A nanobody against a ParB N-terminal domain: reading the interface one replacement at a time

Let's start with the surface the binder covers. The target is a ParB N-terminal domain-containing protein from Coriobacteriia, and the patch that concerns us mixes three characters. There is an acidic stretch, with E70, D73 and D74. There is a greasy area around F48, L75 and A83. And there are loops around G34 and T35, with the basic residue R41 off to one side.

The target sequence: MLISDIIPYDRNARHNERAIPKVAESIREFGLRGTIGLESRENPVIVFGHTRVAACKSLGWTEIPDSKIEFCDDLTPDQIRLARARIPRA

The binder is a nanobody, and this is the design we begin with: QVQLVETGGGLVQTGGSLRLSCKASGRTLSNYVMGWFRQAPGKERDFVAKIRWDTGRTTYADSVKGRFTISRDNASNMVYLLMNNLKPEDTAVYYCAAADSSRLFFGFQENIDYWGQGTQVTVSS

The predicted pose of the binder on its target:
């Protein structure tokens, strides 16, 4: 999936800027670990993995492997909101 | 604990159809996300489809979207994968999987609690 097609969620991007160089170094050494969560194929707004996407971009990547993309069509809008706020489930 | 048993695998021709079944036993599934993964020889296990038990909402891998349908039956604790327009690239061992829905913040694919034993699907050209 092209990184240029991925839509960042603005609030989370601001919170993670300082971590980007460190995460990029980890990706360079060990590769991209885990999946990036997107709302849907049709609306690919990040649900989780903002810093890792930004780090991949900073390394000059143009794509994220499809095996590292997880779509969240099964989540309701309220569940997506909770996932972005990182509120623990009770 | 949850036990998962897959059935319905077999040999099928290109363009054919097959339905996999997964019987879940051991506890109520209302708080689970259920899904299917597949693993071709020498490759890593790949996500195919998932379904949230309580709402029935689904997500598919791009490679199968429009061809495969995941469903569940609350009464029988069954999860199904209807596979249409099969291709040789779909040849793999298919695994049923279950995850506690409280882990969705970290994604389904990295938080599987239970795996089935697998069922072989072979698509001949």
């Amino acid at each position: 999936m092209l990184i240029s097609d991925i839509i960042p969620y603005d609030r989370n991007a601001r919170h993670n800027e300082r971590a980007i160089p460190k995460v990029a170094e980890s990706i360079r050494e060990f590769g991209l670990r885990g999946t990036i969560g997107l709302e849907s194929r049709e609306n690919p707004v990040i649900v989780f993995g903002h810093t890792r996407v930004a780090a991949c971009k900073s390394l000059g990547w143009t794509e994220i492997p499809d095996s590292k993309i997880e779509f969240c069509d099964d989540l309701t809008p309220d569940q997506i909101r909770l996932a972005r706020a990182r509120i623990p489930r009770a | 604990q949850v036990q998962l048993v897959e059935t319905g695998g077999g040999l099928v021709q290109t363009g054919g159809s097959l339905r996999l079944s997964c019987k879940a036993s051991g506890r109520t599934l209302s708080n689970y996300v259920m899904g299917w993964f597949r693993q071709a020889p020498g490759k890593e296990r790949d996500f195919v489809a998932k379904i949230r038990w309580d709402t029935g909402r689904t997500t598919y891998a791009d490679s199968v979207k429009g061809r495969f349908t995941i469903s569940r039956d609350n009464a029988s604790n069954m999860v199904y994968l209807l596979m249409n327009n099969l291709k040789p690239e779909d040849t793999a061992v298919y695994y049923c999987a279950a995850a506690d829905s409280s882990r969705l913040f970290f994604g389904f694919q990295e938080n599987i609690d239970y795996w089935g034993q697998g069922t072989q699907v072979t698509v001949s050209s």

Numbering simply runs along each chain, so it is not a standard antibody scheme. At the start, the second binding loop, CDR2, works the acidic stretch: binder K50 forms salt bridges with target E70 and D74, R52 forms one with D74, and R57 and T59 hydrogen-bond nearby. The long third loop, CDR3, lies over the greasy area and the G34 and T35 loop. In the framework, D62 pairs with target R41.

Everything here, structures and outcomes alike, is computed by a structure prediction model, and no experiment has confirmed any of it. Each mutant is built on the best design so far, which I call the baseline.

The first mutant is G107→A/Q109→S, in CDR3. For this variant, binding to the target probably deteriorates, by a plain margin, so the baseline stands. In the baseline, Q109 lies against target T35 and E70, while G107 only grazes F48 and E70. The model gives no reliable placement for the mutant. Serine is shorter than glutamine, which may cost some reach, but the two replacements can't be separated.

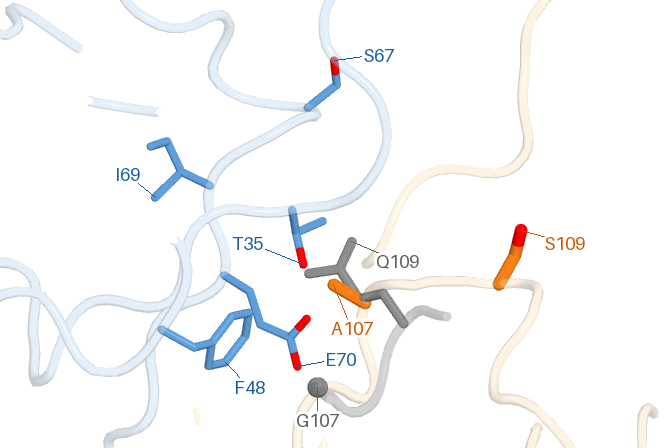
Close-up of G107→A/Q109→S, with the old side chains in gray, the new ones in orange and target residues T35, F48, S67, I69 and E70 in blue. The close-ups each come from a single predicted structure, whose polar contacts are dashed; the text follows the consensus of the predictions, so the two can differ.

Next comes E110→G, also in CDR3. Its effect on binding, judged against the baseline, is a predicted improvement of plain size, and G110 is carried forward. The E110 side chain hydrogen-bonds to the backbone of target G34 and T35 and rests against G34. Glycine makes no lasting contact at all. So contacts are lost while the prediction gets better, and the contact list doesn't tell us why.

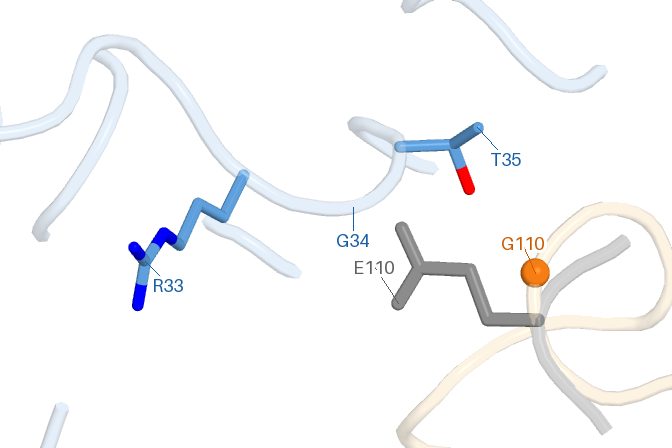
Close-up of E110→G, with target residues R33, G34 and T35.

Now to CDR2, and T58→V. With the G110 design as the baseline, this replacement is predicted to lower affinity for the target, plainly, and it is dropped. T58 sits at the edge of the acidic stretch, only just touching target D73 and D74. The mutant's pose is too uncertain to read. Valine is close to threonine in size but has no hydroxyl, so a loss of polarity beside two acids is a reasonable inference.

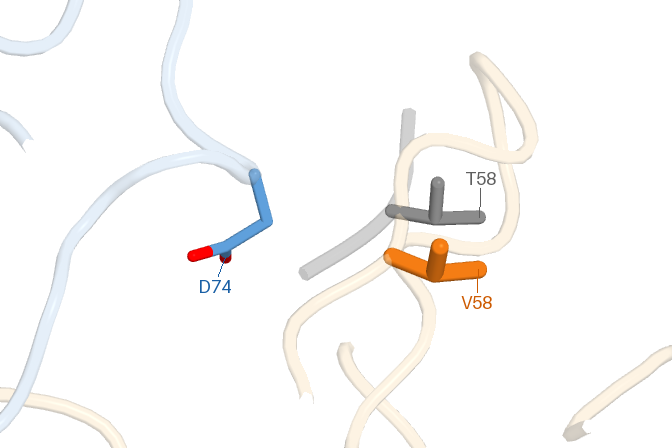
Close-up of T58→V, with target residue D74.

R52→Y stays in the same loop. For this variant, binding to the target probably deteriorates, and by a lot, so R52 remains. That arginine forms a salt bridge with target D74 and lies against D74 and L75. Tyrosine is neutral, so the likely reason is the lost charge pairing, though the model offers no dependable view of the new contacts.

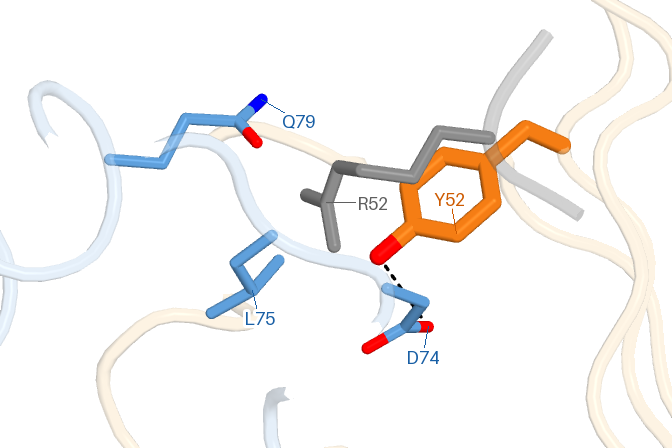
Close-up of R52→Y, with target residues D74, L75 and Q79.

One more in CDR2: T59→I. The effect on binding, judged against the baseline, is a predicted reduction, plain rather than large, and the baseline holds. T59 nestles against target F71 and D73 and hydrogen-bonds to D74 and to the backbone of D73 and D74. Isoleucine can't hydrogen-bond through its side chain, which probably matters here. Its own placement is unresolved.

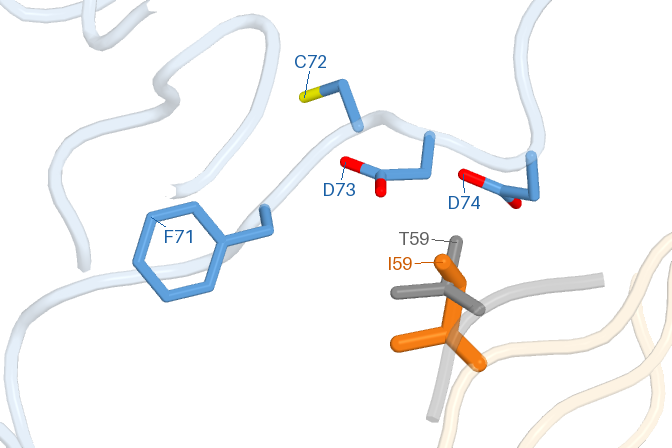
Close-up of T59→I, with target residues F71, C72, D73 and D74.

Back in CDR3, we have F106→Y/F108→V. With the G110 design still the baseline, this pair is predicted to lower affinity for the target sharply, and neither replacement is kept. F106 sits lightly near target T35 and F48. F108 contributes a hydrogen bond from its backbone to E70, not from its ring. No trustworthy mutant pose exists, and the contacts don't say which replacement does the harm.

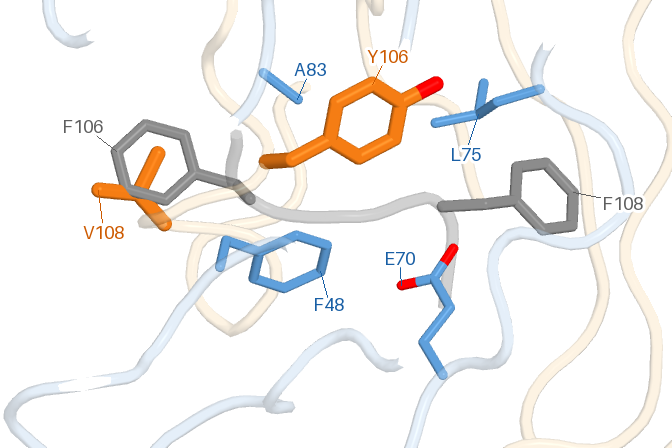
Close-up of F106→Y/F108→V, with target residues F48, E70, L75 and A83.

The same position returns with F108→S. For this variant, binding to the target probably improves, by a large margin, and S108 joins G110 in the baseline. The backbone bond to E70 is gone, and S108 merely brushes target G34. But the whole pose shifts. Framework residue E44 now rests on target R33, hydrogen-bonds to the backbone of G34 and forms a salt bridge with K68. In exchange, K50 loses its bond to the F71 backbone, and R57 loses its contacts with L75 and T76. The new charge pairing at E44 may account for part of the gain.

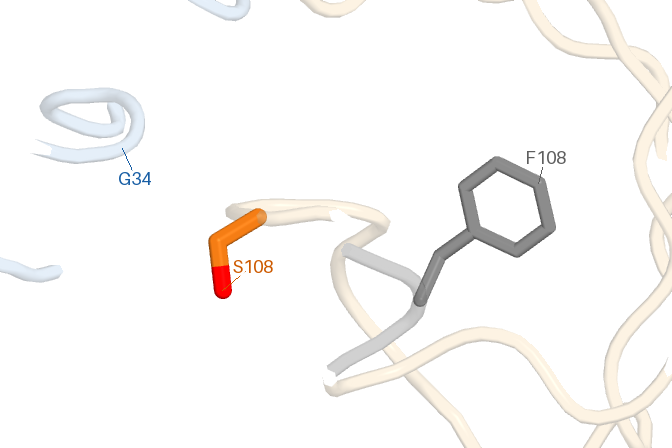
Close-up of F108→S, the old binder laid onto the new pose, with target residue G34.

On this new baseline, consider F105→Y/G107→R. The effect on binding is a predicted reduction, and a large one, so both originals stay. F105 now sits among target V47, F48, C72, L75 and A83, a mostly greasy setting. G107 bonds through its backbone to T35 and E70. Tyrosine brings a polar hydroxyl and arginine brings bulk and charge, and either could disturb the fit. The mutant's pose is not reliable enough to say more.

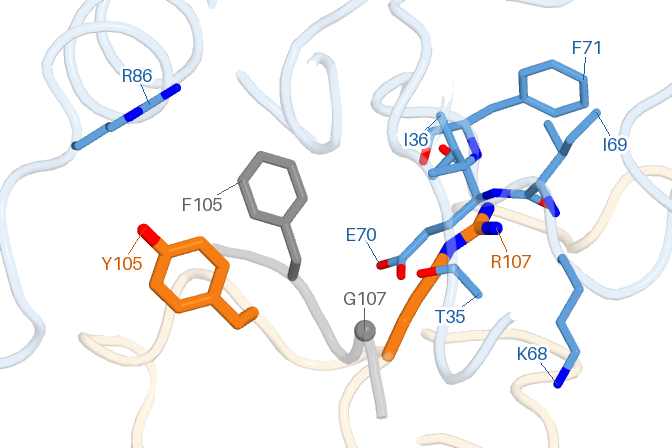
Close-up of F105→Y/G107→R, the variant laid onto the earlier design's pose, with target residues T35, I36, K68, I69, E70, F71 and R86.

R57→L/G107→S touches both loops. With the S108 design as the baseline, it is predicted to lower affinity for the target by a large margin, and it is not carried forward. R57 lies against target D74, and its side chain hydrogen-bonds to the backbone of D73 and D74. G107 holds T35 and E70 through its backbone. Leucine has neither charge nor hydrogen-bonding ability, a likely handicap beside acids, but the share due to serine is unknown.

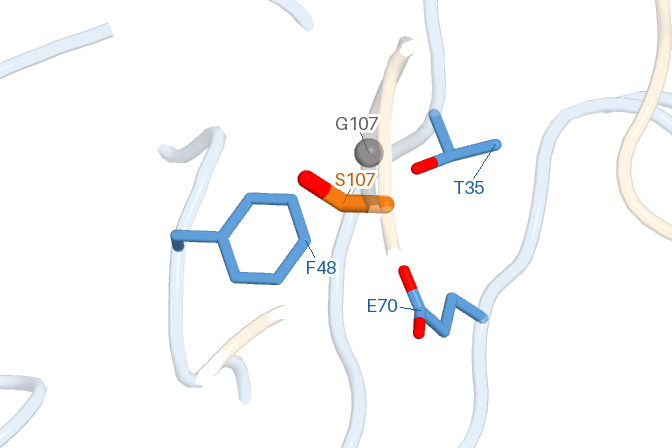
Close-up of G107→S, with target residues T35, F48 and E70.

L104→N is a single replacement in CDR3. For this variant, binding to the target probably deteriorates, again heavily, and L104 stays. The leucine lies against target L75, Q79 and A83. Asparagine is polar, so it presumably suits that largely greasy spot poorly. Where it ends up, the model can't settle.

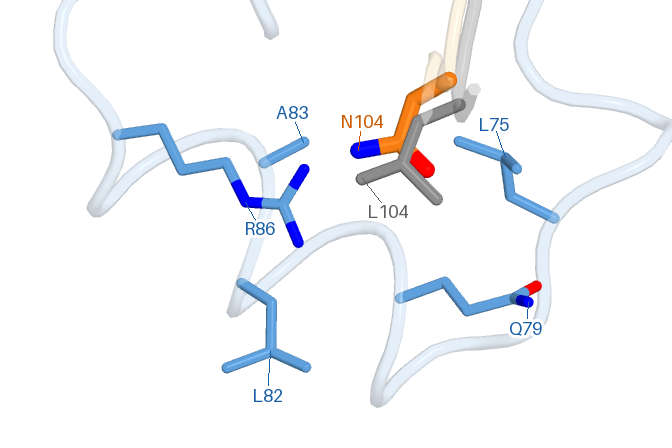
Close-up of L104→N, with target residues L75, Q79, L82, A83 and R86.

T55→D/T58→N takes us back to CDR2. The effect on binding, judged against the baseline, is a predicted improvement, plain in size, and both replacements are carried forward. Position 55 has no lasting contact before or after, and position 58 only skims target D73 and D74 either way. Nearby, T59 gains a hydrogen bond to D73, while K50 and R52 pull back from close packing on D74, and T59 from D73. These changes don't explain the gain, nor which replacement earns it.

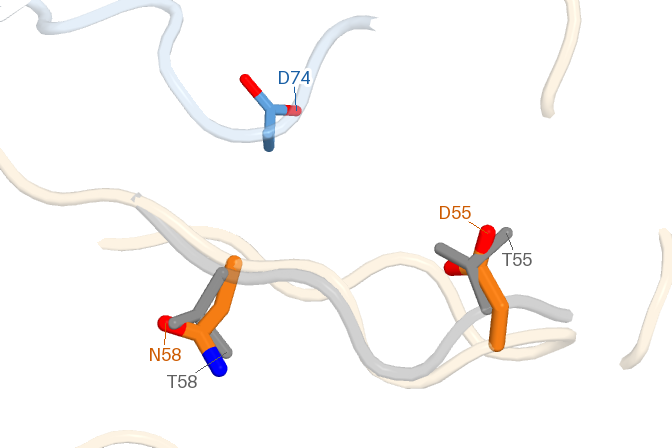
Close-up of T55→D/T58→N, with target residue D74.

With D55 and N58 now in the baseline, N58→V revisits that position. It is predicted to lower affinity for the target by a large margin, so N58 stays. Yet V58 grazes the same D73 and D74, and K50 and R52 even regain their packing on D74. The contact list can't explain the drop. As with T58→V, a polar side chain gives way to a greasy one beside acids, which is a plausible cause.

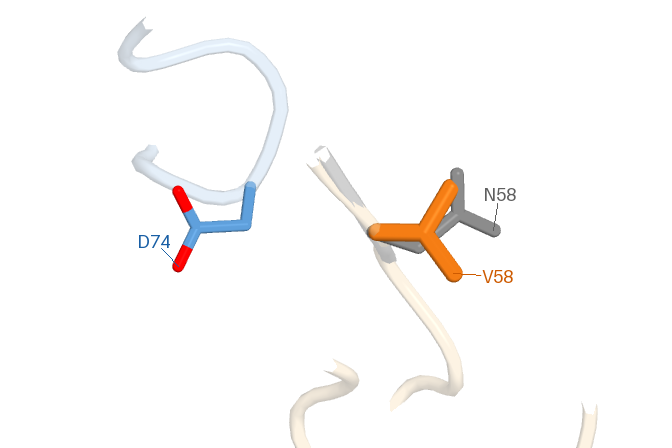
Close-up of N58→V, with target residue D74.

F105→Y/S108→F restores the original phenylalanine at 108 while altering 105. For this variant, binding to the target probably deteriorates, and by a lot, so the baseline is unchanged. F105 now lies against target F48, and S108 lightly touches G34. The result agrees with the earlier gain from serine at 108, but the tyrosine may contribute too, and the mutant's contacts can't be read.

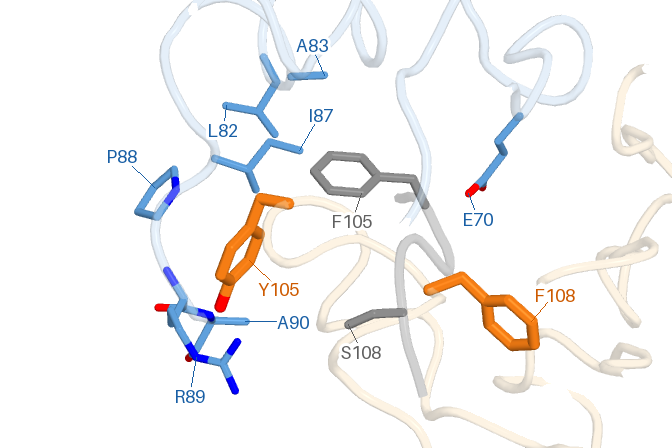
Close-up of F105→Y/S108→F, the variant laid onto the earlier design's pose, with target residues E70, L82, A83, I87, P88, R89 and A90.

F105→N tests that position alone. The effect on binding is a predicted reduction, a large one, and F105 stays. In the baseline it meets target F48, one aromatic ring against another. Asparagine is smaller and polar, with no ring to offer, which fits the loss, although its pose is undetermined.

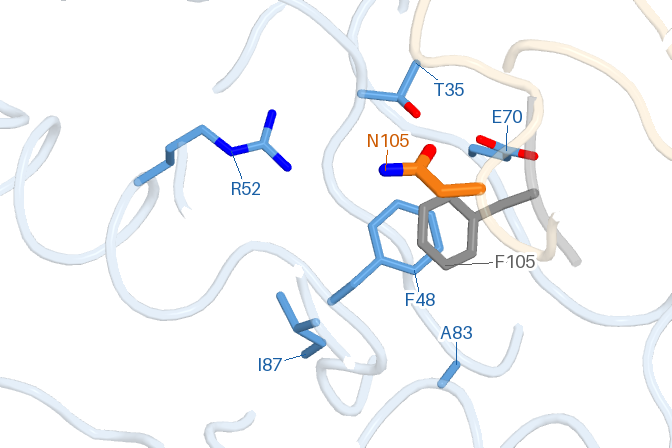
Close-up of F105→N, with target residues T35, F48, R52, E70, A83 and I87.

G107→L likewise stands alone. With the D55 and N58 design as the baseline, it is predicted to lower affinity for the target sharply, and G107 is retained. Here the mutant can be read. The backbone bond to target E70 survives, but those to T35 disappear and the pose shifts. F47 leaves T35, and T59 leaves F71, while K50 gains contacts with E70, F71 and D74. Leucine's bulk, where glycine had none, probably forces the move.

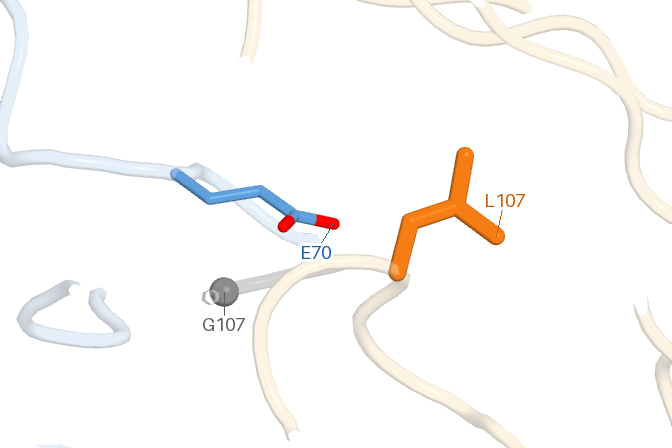
Close-up of G107→L, the old binder laid onto the new pose, with target residue E70.

R57→W/G107→A pairs the two loops again. For this variant, binding to the target probably deteriorates, by a large margin, and the baseline keeps both residues. R57 lies against target D74 and hydrogen-bonds to the backbone of L75. Tryptophan is big but uncharged, so it likely misses what arginine offers an acidic surface. Alanine's part can't be isolated, and the mutant's placement is unclear.

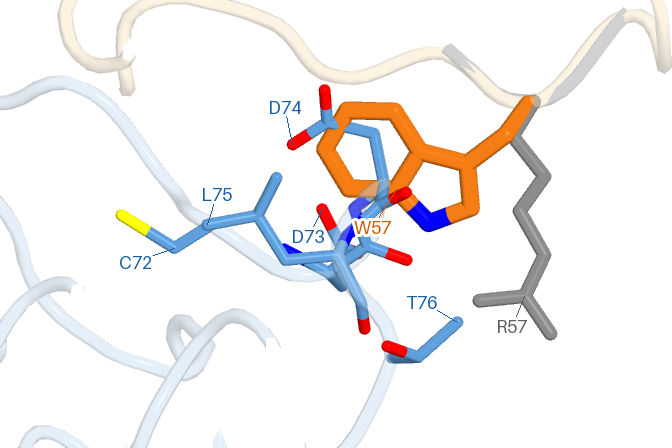
Close-up of R57→W, the variant laid onto the earlier design's pose, with target residues C72, D73, D74, L75 and T76.

Finally, T59→V. The effect on binding, judged against the baseline, is a predicted reduction, and a large one. T59 hydrogen-bonds to target D73 and to the backbone of F71, and lies against F71 and D74. Valine is nearly the same size but lacks the hydroxyl, so the missing hydrogen bonds are the likeliest cause, though its pose is unresolved.

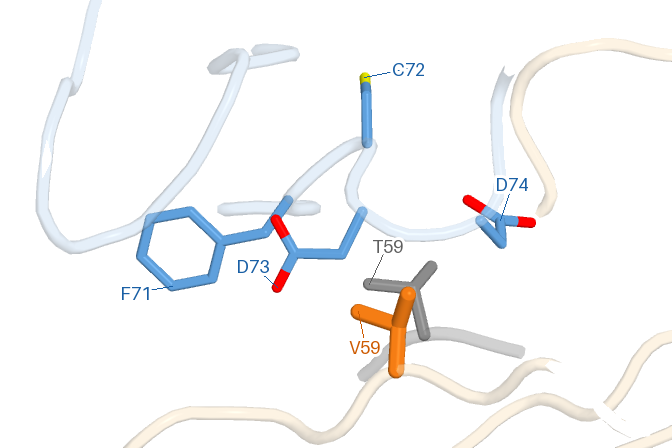
Close-up of T59→V, with target residues F71, C72, D73 and D74.

The best design overall is therefore the starting one with T55→D/T58→N/F108→S/E110→G, and it is predicted to bind far better than the start: QVQLVETGGGLVQTGGSLRLSCKASGRTLSNYVMGWFRQAPGKERDFVAKIRWDDGRNTYADSVKGRFTISRDNASNMVYLLMNNLKPEDTAVYYCAAADSSRLFFGSQGNIDYWGQGTQVTVSS

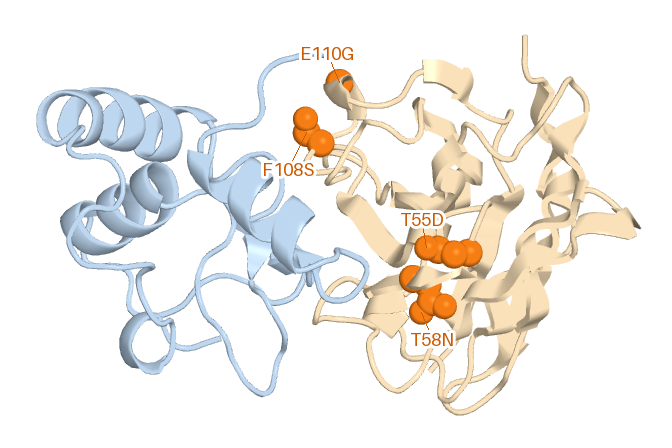
The whole final complex, with the target in pale blue, the binder in pale orange and the side chains that differ from the start as orange spheres.

So what does this target want from a binder, as far as the predictions go? Against the acidic stretch, they favor positive charge: keep R52, and probably R57, whose losses always came with a change at 107. K50 pairs with E70 and D74, but was never varied. At 59, they favor a hydroxyl, since both greasy substitutes do worse. At 58, they favor a polar side chain over valine, while the value of D55 remains open.

Over the greasy area, they favor leucine at 104 and phenylalanine at 105. Asparagine fails at both, and tyrosine at 105 appears only in losing pairs. At 107, glycine looks best: leucine fails alone, while alanine, serine and arginine fail only in company. At 108, small, polar serine beats phenylalanine, and at 110 glycine beats glutamate, though contacts alone don't show why.

The framework helps too, with E44 and D46 meeting K68, and D62 meeting R41. What to avoid, then, is losing charge or hydrogen bonds beside the acids, putting polar groups into the greasy area, and adding bulk at 107.